# Minibinder variants against a Tyr recombinase domain-containing protein

The target is a Tyr recombinase domain-containing protein from Weeksellaceae.

Target sequence: MKVYPKDWEALKSTIKKDWIVRYEFTDIRGKTFPASFKGMNHIKTHSERVELTKKLIEEQVFLLDRGWNPKTEEFEEVTELVLLINSETPFLQALDMALKTFSITEDSKADMVNTINHVKKYSSILKLHIKEIKNITKGDIKQLLITMSKDGHSNYRINKTRTHLSKCFAFFTELDIFQVNFIEGIKRLEHTPKIKKIIRTDNDWIKFHKLQSIHPKLHRFAIMFFYSGSRIEEMLGVTKDDVDLEKGIFYIMLKKGGKHIRTMRAINMNAYDLWEQVMNETGSGQYLFSHNMKPGSDREHRQSAYKLWKKNAKKVDLNVTLYSLKYAFLNQVSKILGLPKAQELAGHTTDRTTKIYALDYKEHQVERNKNIDIKIG

Starting binder sequence: MTDKERLVVAGMLLLLEQLKINPDNEPLRDDLIEMGRDLYRRVKRGAPFDEIEMFMFSNVPDFEEKALEFL

This is the structural model for those sequences.
């Protein structure tokens, strides 16, 4: 490589001009091209610019020695994939090679390519692009994610990048490049929690119970729904024939995997009297919660239930959604009985959704089972 | 229109609203566009209602409050 002007290192006066590094590049086909780079000209001190220029040359040589093509801005793809990835493979090349081995859809591949492009951008800033994969640390990846966040990227991008890197590093771990996938030790970037409006405070509960005077059947439904561990549309589908008061159970149609599955739910003992009350008002074959939350022959629509709630909750200055009552219950169960039990009652496929709504669990984990008002059936 | 179709439409409209109110934040705008593509890919592969709901809840600001107007 040659630096211009030719006297760049020896003459301090050359700082008044832009410097450029020029060289000839020969590709894998034997074709020779001119190549060049800058990146030192923002340095105004001669000795510092000389030092940076020498460092930039070393960095470029590192890439070229490992198959970097400066014209295509990619590593050359001459050799067999299985034989190429080792502990000395450059970080960004290892990511590209890992992606090519995955048996995934074209859409998933495009998604990961976009993630890798973001990683490449921020790796250049952090000098990770000149590291072999074995020298990448958990701290390097954490700093990468922090840098992306400070540049204005959303938590969506940060969490997706972590997830895609975890997939790549799981593959590197399978290749014995790492003993453990340390990406799994990086906490998901829990941004400042968005305020999720649920019933939490004593004042919220006071407002909720004022509904008993405004719309007693809606208030009753809301309490039954709160204890149910079910979705609103599932509760709206319950008929008299789906309830067995003697056994303290009811059945819902759970939508899972594109199918509806008849699923047993427990009647909470604190709601039992309300279930009995509704059952006494409901005829055979009728829905418990039809129009205006009265027993009836027609299945109520979720949108109508939400509109009824919004109208009446506004009258009592309650600024929460009907849907949030499910999460108010799960928050209480998580606080008293722990997260695994809340997940079981919710019927979720993962604990991740339950963790989002377990707001009080960490705040009260030292308080033990004082005054539990949940009966074991 | 099915409940899943209503949820997807709500999600797309809320993402467009976020683009409108953030005209100059290029990293965020790029992320919002990709969220829309991610939602589309989930729809194209036939993702169930619960998966789409969780995606929207986790990623779309104020989804729970605003989505009620569409559901």
């Amino acid at each position: 490589m040659k630096v211009y002007p030719k006297d760049w290192e020896a003459l301090k006066s050359t700082i008044k001009k832009d410097w450029i590094v020029r060289y000839e590049f020969t590709d894998i086909r034997g074709k020779t091209f001119p190549a060049s780079f800058k990146g030192m000209n923002h340095i105004k001190t001669h000795s510092e610019r000389v030092e940076l220029t020498k460092k930039l040359i070393e960095e470029q040589v590192f890439l070229l020695d490992r198959g970097w093509n400066p014209k295509t801005e990619e590593f050359e793809e001459v050799t067999e994939l299985v034989l190429l990835i080792n502990s000395e493979t450059p970080f960004l090349q290892a990511l590209d090679m890992a992606l090519k081995t995955f048996s995934i859809t074209e859409d998933s591949k495009a998604d990961m390519v976009n993630t890798i492009n973001h990683v490449k951008k921020y790796s250049s800033i952090l000098k990770l692009h000149i590291k072999e994969i074995k020298n990448i640390t958990k701290g390097d990846i954490k700093q990468l994610l922090i840098t992306m966040s400070k540049d204005g990227h959303s938590n969506y991008r940060i969490n997706k990048t972590r997830t895609h890197l975890s997939k790549c590093f799981a593959f590197f771990t399978e290749l014995d490049i790492f003993q453990v996938n340390f990406i799994e030790g990086i906490k998901r970037l829990e941004h400042t929690p968005k305020i999720k409006k649920i019933i939490r405070t004593d004042n919220d509960w006071i407002k909720f119970h004022k509904l008993q005077s405004i719309h007693p059947k809606l208030h009753r439904f809301a309490i039954m729904f709160f204890y149910s561990g079910s979705r609103i549309e599932e509760m709206l589908g319950v008929t008299k024939d789906d309830v067995d008061l003697e056994k303290g159970i009811f059945y819902i149609m759970l939508k899972k995997g594109g199918k509806h599955i008849r699923t047993m739910r427990a009647i909470n003992m604190n709601a039992y009297d309300l279930w009995e009350q509704v059952m006494n008002e409901t005829g055979s074959g009728q829905y418990l919660f039809s129009h205006n939350m009265k027993p009836g022959s027609d299945r109520e629509h979720r949108q109508s239930a939400y509109k009824l709630w919004k109208k009446n909750a506004k009258k009592v200055d309650l600024n929460v959604t009907l849907y949030s009552l499910k999460y108010a219950f799960l928050n209480q169960v998580s606080k008293i009985l722990g997260l695994p039990k809340a997940q079981e009652l919710a019927g979720h496929t993962t604990d991740r959704t339950t963790k989002i709504y377990a707001l009080d669990y960490k705040e009260h984990q030292v308080e033990r089972n004082k005054n539990i008002d949940i009966k074991i059936g | 229109m099915t409940d899943k179709e209503r949820l997807v439409v709500a999600g797309m409209l809320l993402l467009l609203e976020q683009l409108k109110i953030n005209p100059d934040n290029e990293p965020l705008r790029d992320d919002l566009i990709e969220m829309g593509r991610d939602l589309y890919r989930r729809v194209k592969r036939g993702a169930p209602f619960d998966e789409i709901e969780m995606f929207m809840f986790s990623n779309v600001p104020d989804f729970e409050e605003k989505a009620l107007e569409f559901l």

Every structure and every effect on binding described here is a computed prediction, not a measurement.

1. Q: What happens with K44Y, in the binder's second helix?

A: Computed binding goes down sharply. K44 forms a salt bridge with target D107, which neutral tyrosine cannot do. Losing that pair may contribute, but the variant cannot be placed reliably on the target, so its contacts are unknown. The starting binder remains the parent sequence.

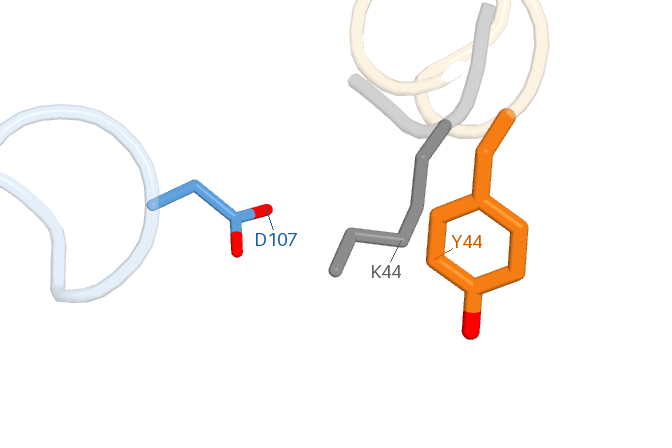
K44Y is laid onto the earlier pose near target D107, with the old side chain gray, the new one orange and the target blue. Only one of the repeated predictions is pictured each time, with dashes for its possible hydrogen bonds; only those that persist from model to model count as bonds in the text.

2. Q: How does F49Y, in the third helix, fare?

A: It ranks about the same and is not kept. F49 only grazes target R231 and R302, whereas tyrosine rests against R231. Binder D50 also gains a salt bridge with target K326, and binder M54 meets target Y327, yet these additions bring no predicted benefit.

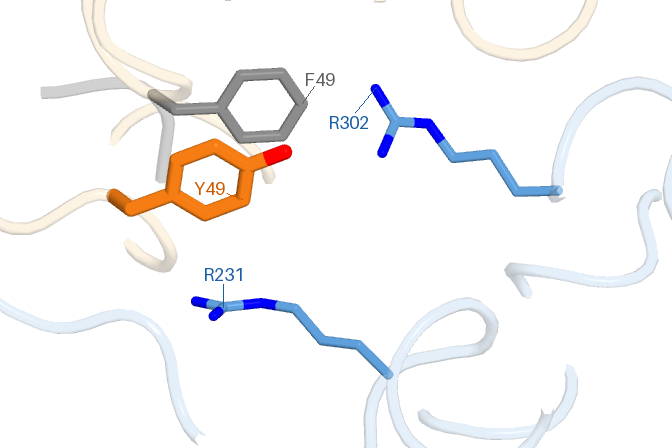
F49Y is shown with target R231 and R302.

3. Q: What does E34D do in the second helix?

A: It is predicted to improve binding and joins the parent sequence. Both acids lie against target Y156, pair with K160 and sit near the like-charged D111. Aspartate, one methylene shorter, trades a hydrogen bond to target N114 for one to Y156 and adds a salt bridge with R157. The shorter reach seems to place the negative charge where both basic residues can use it.

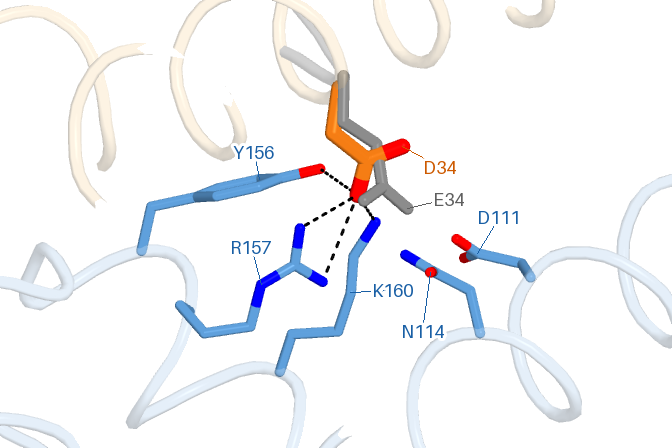
E34D is shown with target D111, N114, Y156, R157 and K160, with the old binder laid onto the new pose.

4. Q: What follows from I21D, in the first helix?

A: Computed binding is essentially unchanged, and the parent sequence stays. Neither residue makes lasting contact with the target, which probably explains why swapping a hydrophobic side chain for an acid matters so little here.

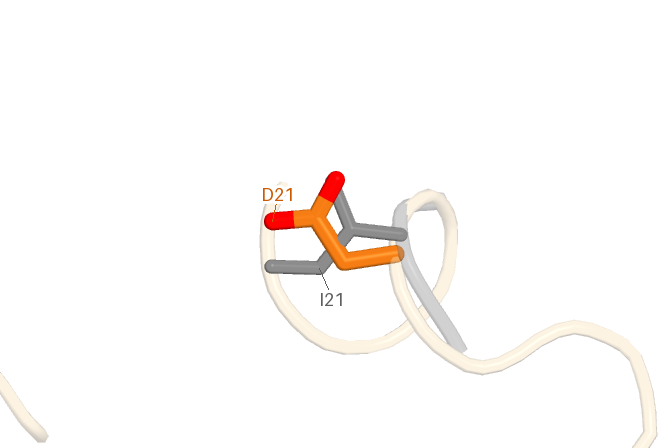
I21D is shown with the old binder laid onto the new pose and no target residue close enough to draw.

5. Q: How does N25Y, in the loop before the second helix, compare?

A: It ranks far lower and is dropped. N25 just brushes target G152, and the tyrosine variant has no dependable pose. A bulky ring may not fit so near the target backbone, or the loop may need asparagine for its shape; the light contact alone does not explain the fall.

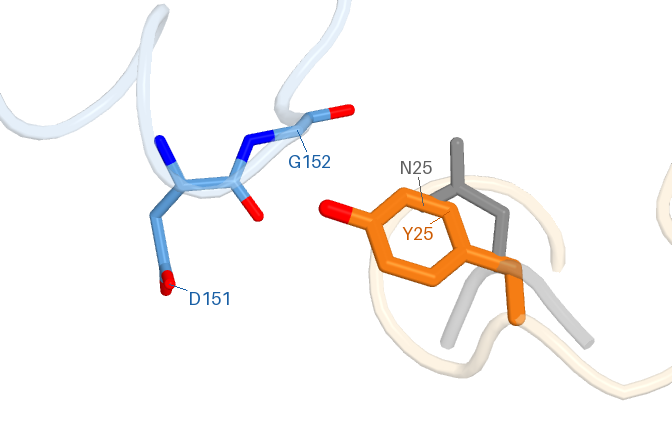
N25Y is laid onto the earlier pose beside target D151 and G152.

6. Q: What is the effect of D31S/D34M/N59L, across the second and third helices?

A: The combination is predicted to impair binding severely and is discarded. In the parent sequence, D31 hydrogen-bonds to target H153 and S154 and pairs with R157. Binder D34 pairs with target R157 and K160, while binder N59 leans on target Y156. The variant's placement is too uncertain to read. Removing two acids from a basic patch is a plausible cause, but no single mutation can be blamed.

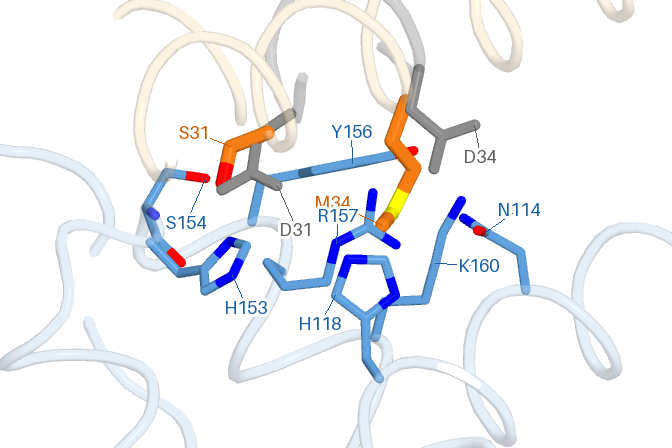
D34M and D31S are laid onto the earlier pose among target residues including H153, S154, Y156, R157 and K160.

7. Q: Where does R41M, in the second helix, rank?

A: About level with the parent sequence, which keeps R41. Methionine still touches target D107 but loses the salt bridge with D111, and binder D3 comes near the like-charged target E233. The charge at position 41 appears dispensable.

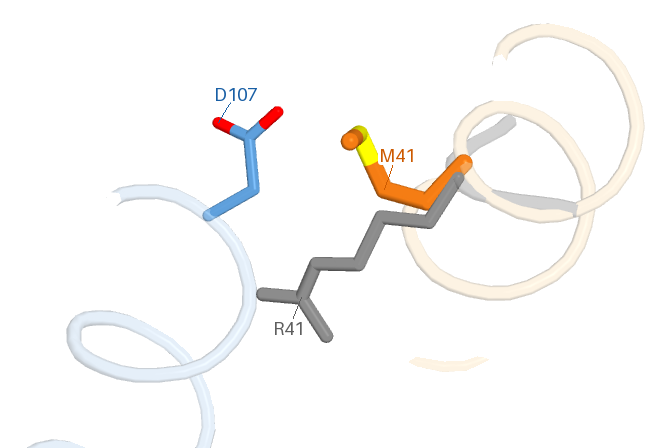
R41M is shown by target D107, with the old binder laid onto the new pose.

8. Q: What happens with L68E, in the fourth helix?

A: Computed binding goes up, and L68E is carried forward with E34D. In the parent sequence, L68 has no stable partner on the target. E68 lies against target Y306, T321 and Y323, hydrogen-bonds to the backbone of L322 and Y323, and makes a backbone hydrogen bond to Q303. A carboxylate can accept hydrogen bonds from backbone amides, as leucine's side chain cannot, which likely anchors this helix. Binder E53 also gains contact with target Y323 and K326, and binder M54 with target L330.

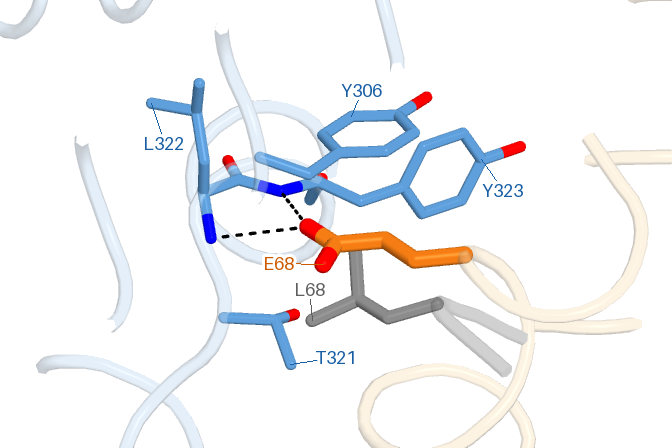
L68E is shown with target Y306, T321, L322 and Y323, with the old binder laid onto the new pose.

9. Q: What does D62G do in the loop before the fourth helix?

A: The ranking barely moves, and D62 stays. Glycine gives up a salt bridge with target K194, while binder D3 and E64 lose theirs with target R302 and K196. These pairs may be worth little, as is common where water competes for charges.

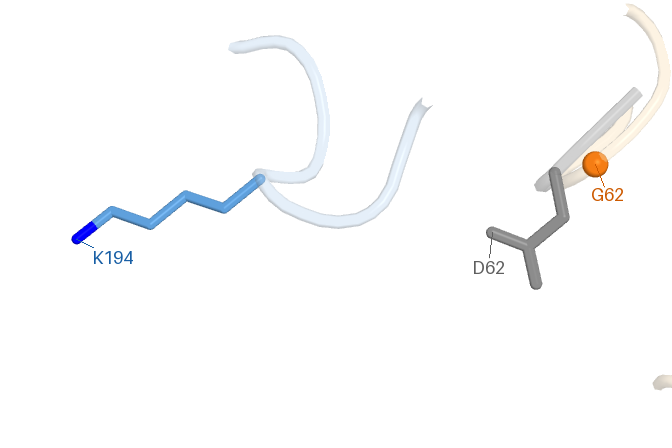
D62G is shown beside target K194.

10. Q: How does D38E, in the second helix, fare?

A: Predicted binding holds steady, and the mutation is not kept. The longer acid retains the salt bridge with target K160, loses the hydrogen bond to Y156 and approaches the negative D111. Elsewhere, binder D50 meets target A346. Keeping the charge pair may be enough at this position.

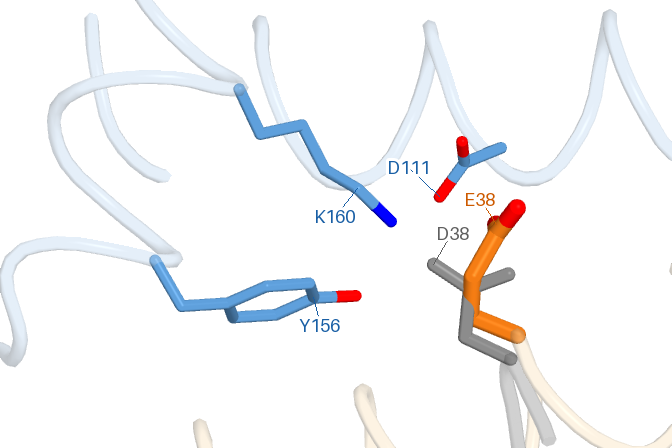
D38E is shown with target D111, Y156 and K160.

11. Q: What follows from K44M, in the second helix?

A: It ranks lower, so K44 stays. Methionine loses the salt bridge with target D107 and finds no replacement, and binder D3 parts from target R302. New packing of binder M54 and F57 against target Y327 and S324 does not compensate. Since tyrosine also ranks lower here, the positive charge probably matters.

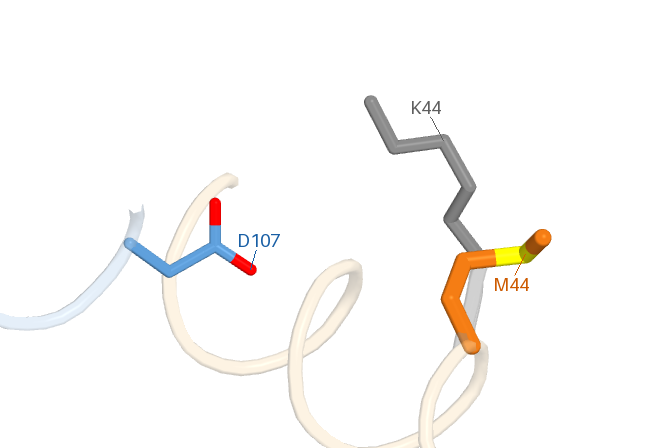
K44M is shown near target D107.

12. Q: How does P48H, in the loop before the third helix, compare?

A: There is no appreciable change in computed binding, and the parent sequence stands. Proline has no persistent target contact, while histidine reaches target T349, a touch that apparently adds little.

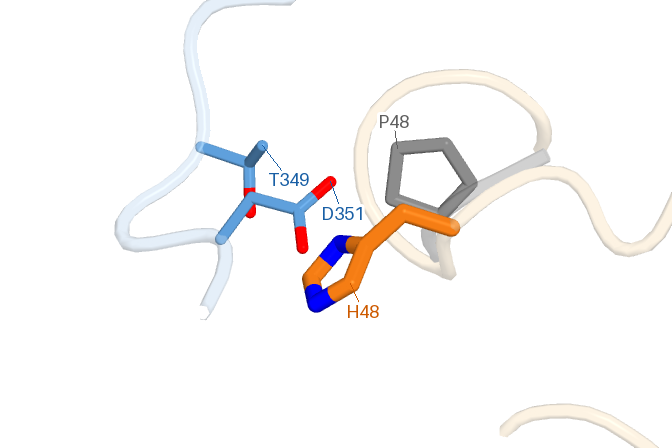
P48H is shown with target T349 and D351.

13. Q: What is the effect of D3E/L14A/M56L, across the first and third helices?

A: The variant ranks higher and becomes the parent sequence. D3 pairs with target R302 but sits near the negative E233; the longer E3 pairs with target R231 instead, without that repulsion. Binder positions 14 and 56 make no steady target contact before or after. Binder E53 leaves target K326 and, along with binder M54, settles against target Y327, while binder R6 is no longer near the like-charged target R302. Better charge matching or altered packing within the binder could contribute, and the mutations cannot be judged separately.

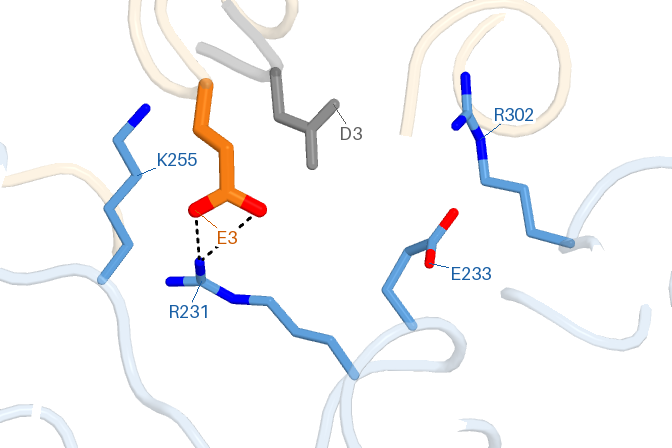
D3E is shown with target R231, E233, K255 and R302.

14. Q: What does D31T do in the second helix?

A: Computed binding goes down steeply, and D31 is retained. Threonine loses aspartate's hydrogen bonds to target H153 and S154 and its salt bridge with R157, instead bonding to the backbone of Y156 and touching Y156 and H191. Binder P27 also comes away from target D151, G152 and H153. This suggests that D31 holds the helix in position, consistent with trial 6.

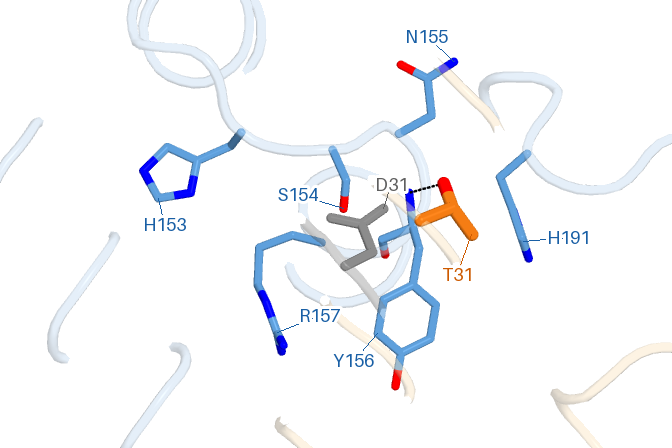
D31T is shown with target H153, S154, N155, Y156, R157 and H191.

The best design overall carries D3E/L14A/E34D/M56L/L68E. It ranks far higher than the start, and its interface is predicted with confidence.

Final sequence: MTEKERLVVAGMLALLEQLKINPDNEPLRDDLIDMGRDLYRRVKRGAPFDEIEMFLFSNVPDFEEKAEEFL

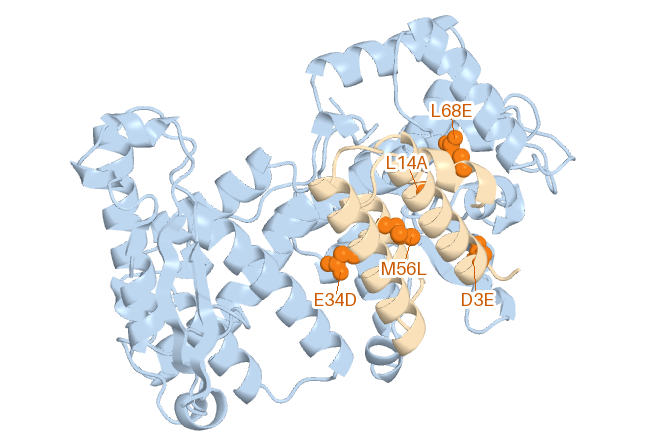
The final complex is shown with the target pale blue, the binder pale orange and side chains that differ from the start as orange spheres.

The predictions favor an acidic face on the binder's second helix against target R157 and K160: aspartate at 31 and 34, and either acid at 38. They also favor lysine at 44, opposite target D107, and glutamate at 68, on the backbone of target L322 and Y323. Binder E3, A14 and L56 are supported only as a set. In the modelled complex, binder M35 and F55 cover target Y156, and binder M54 and F57 cover target Y327, though no trial varies them.

The changes to avoid, by these predictions, are removing the charge at binder position 31 or 44 and placing tyrosine at 25. Extra contacts from positions 48 and 49 bring no computed gain.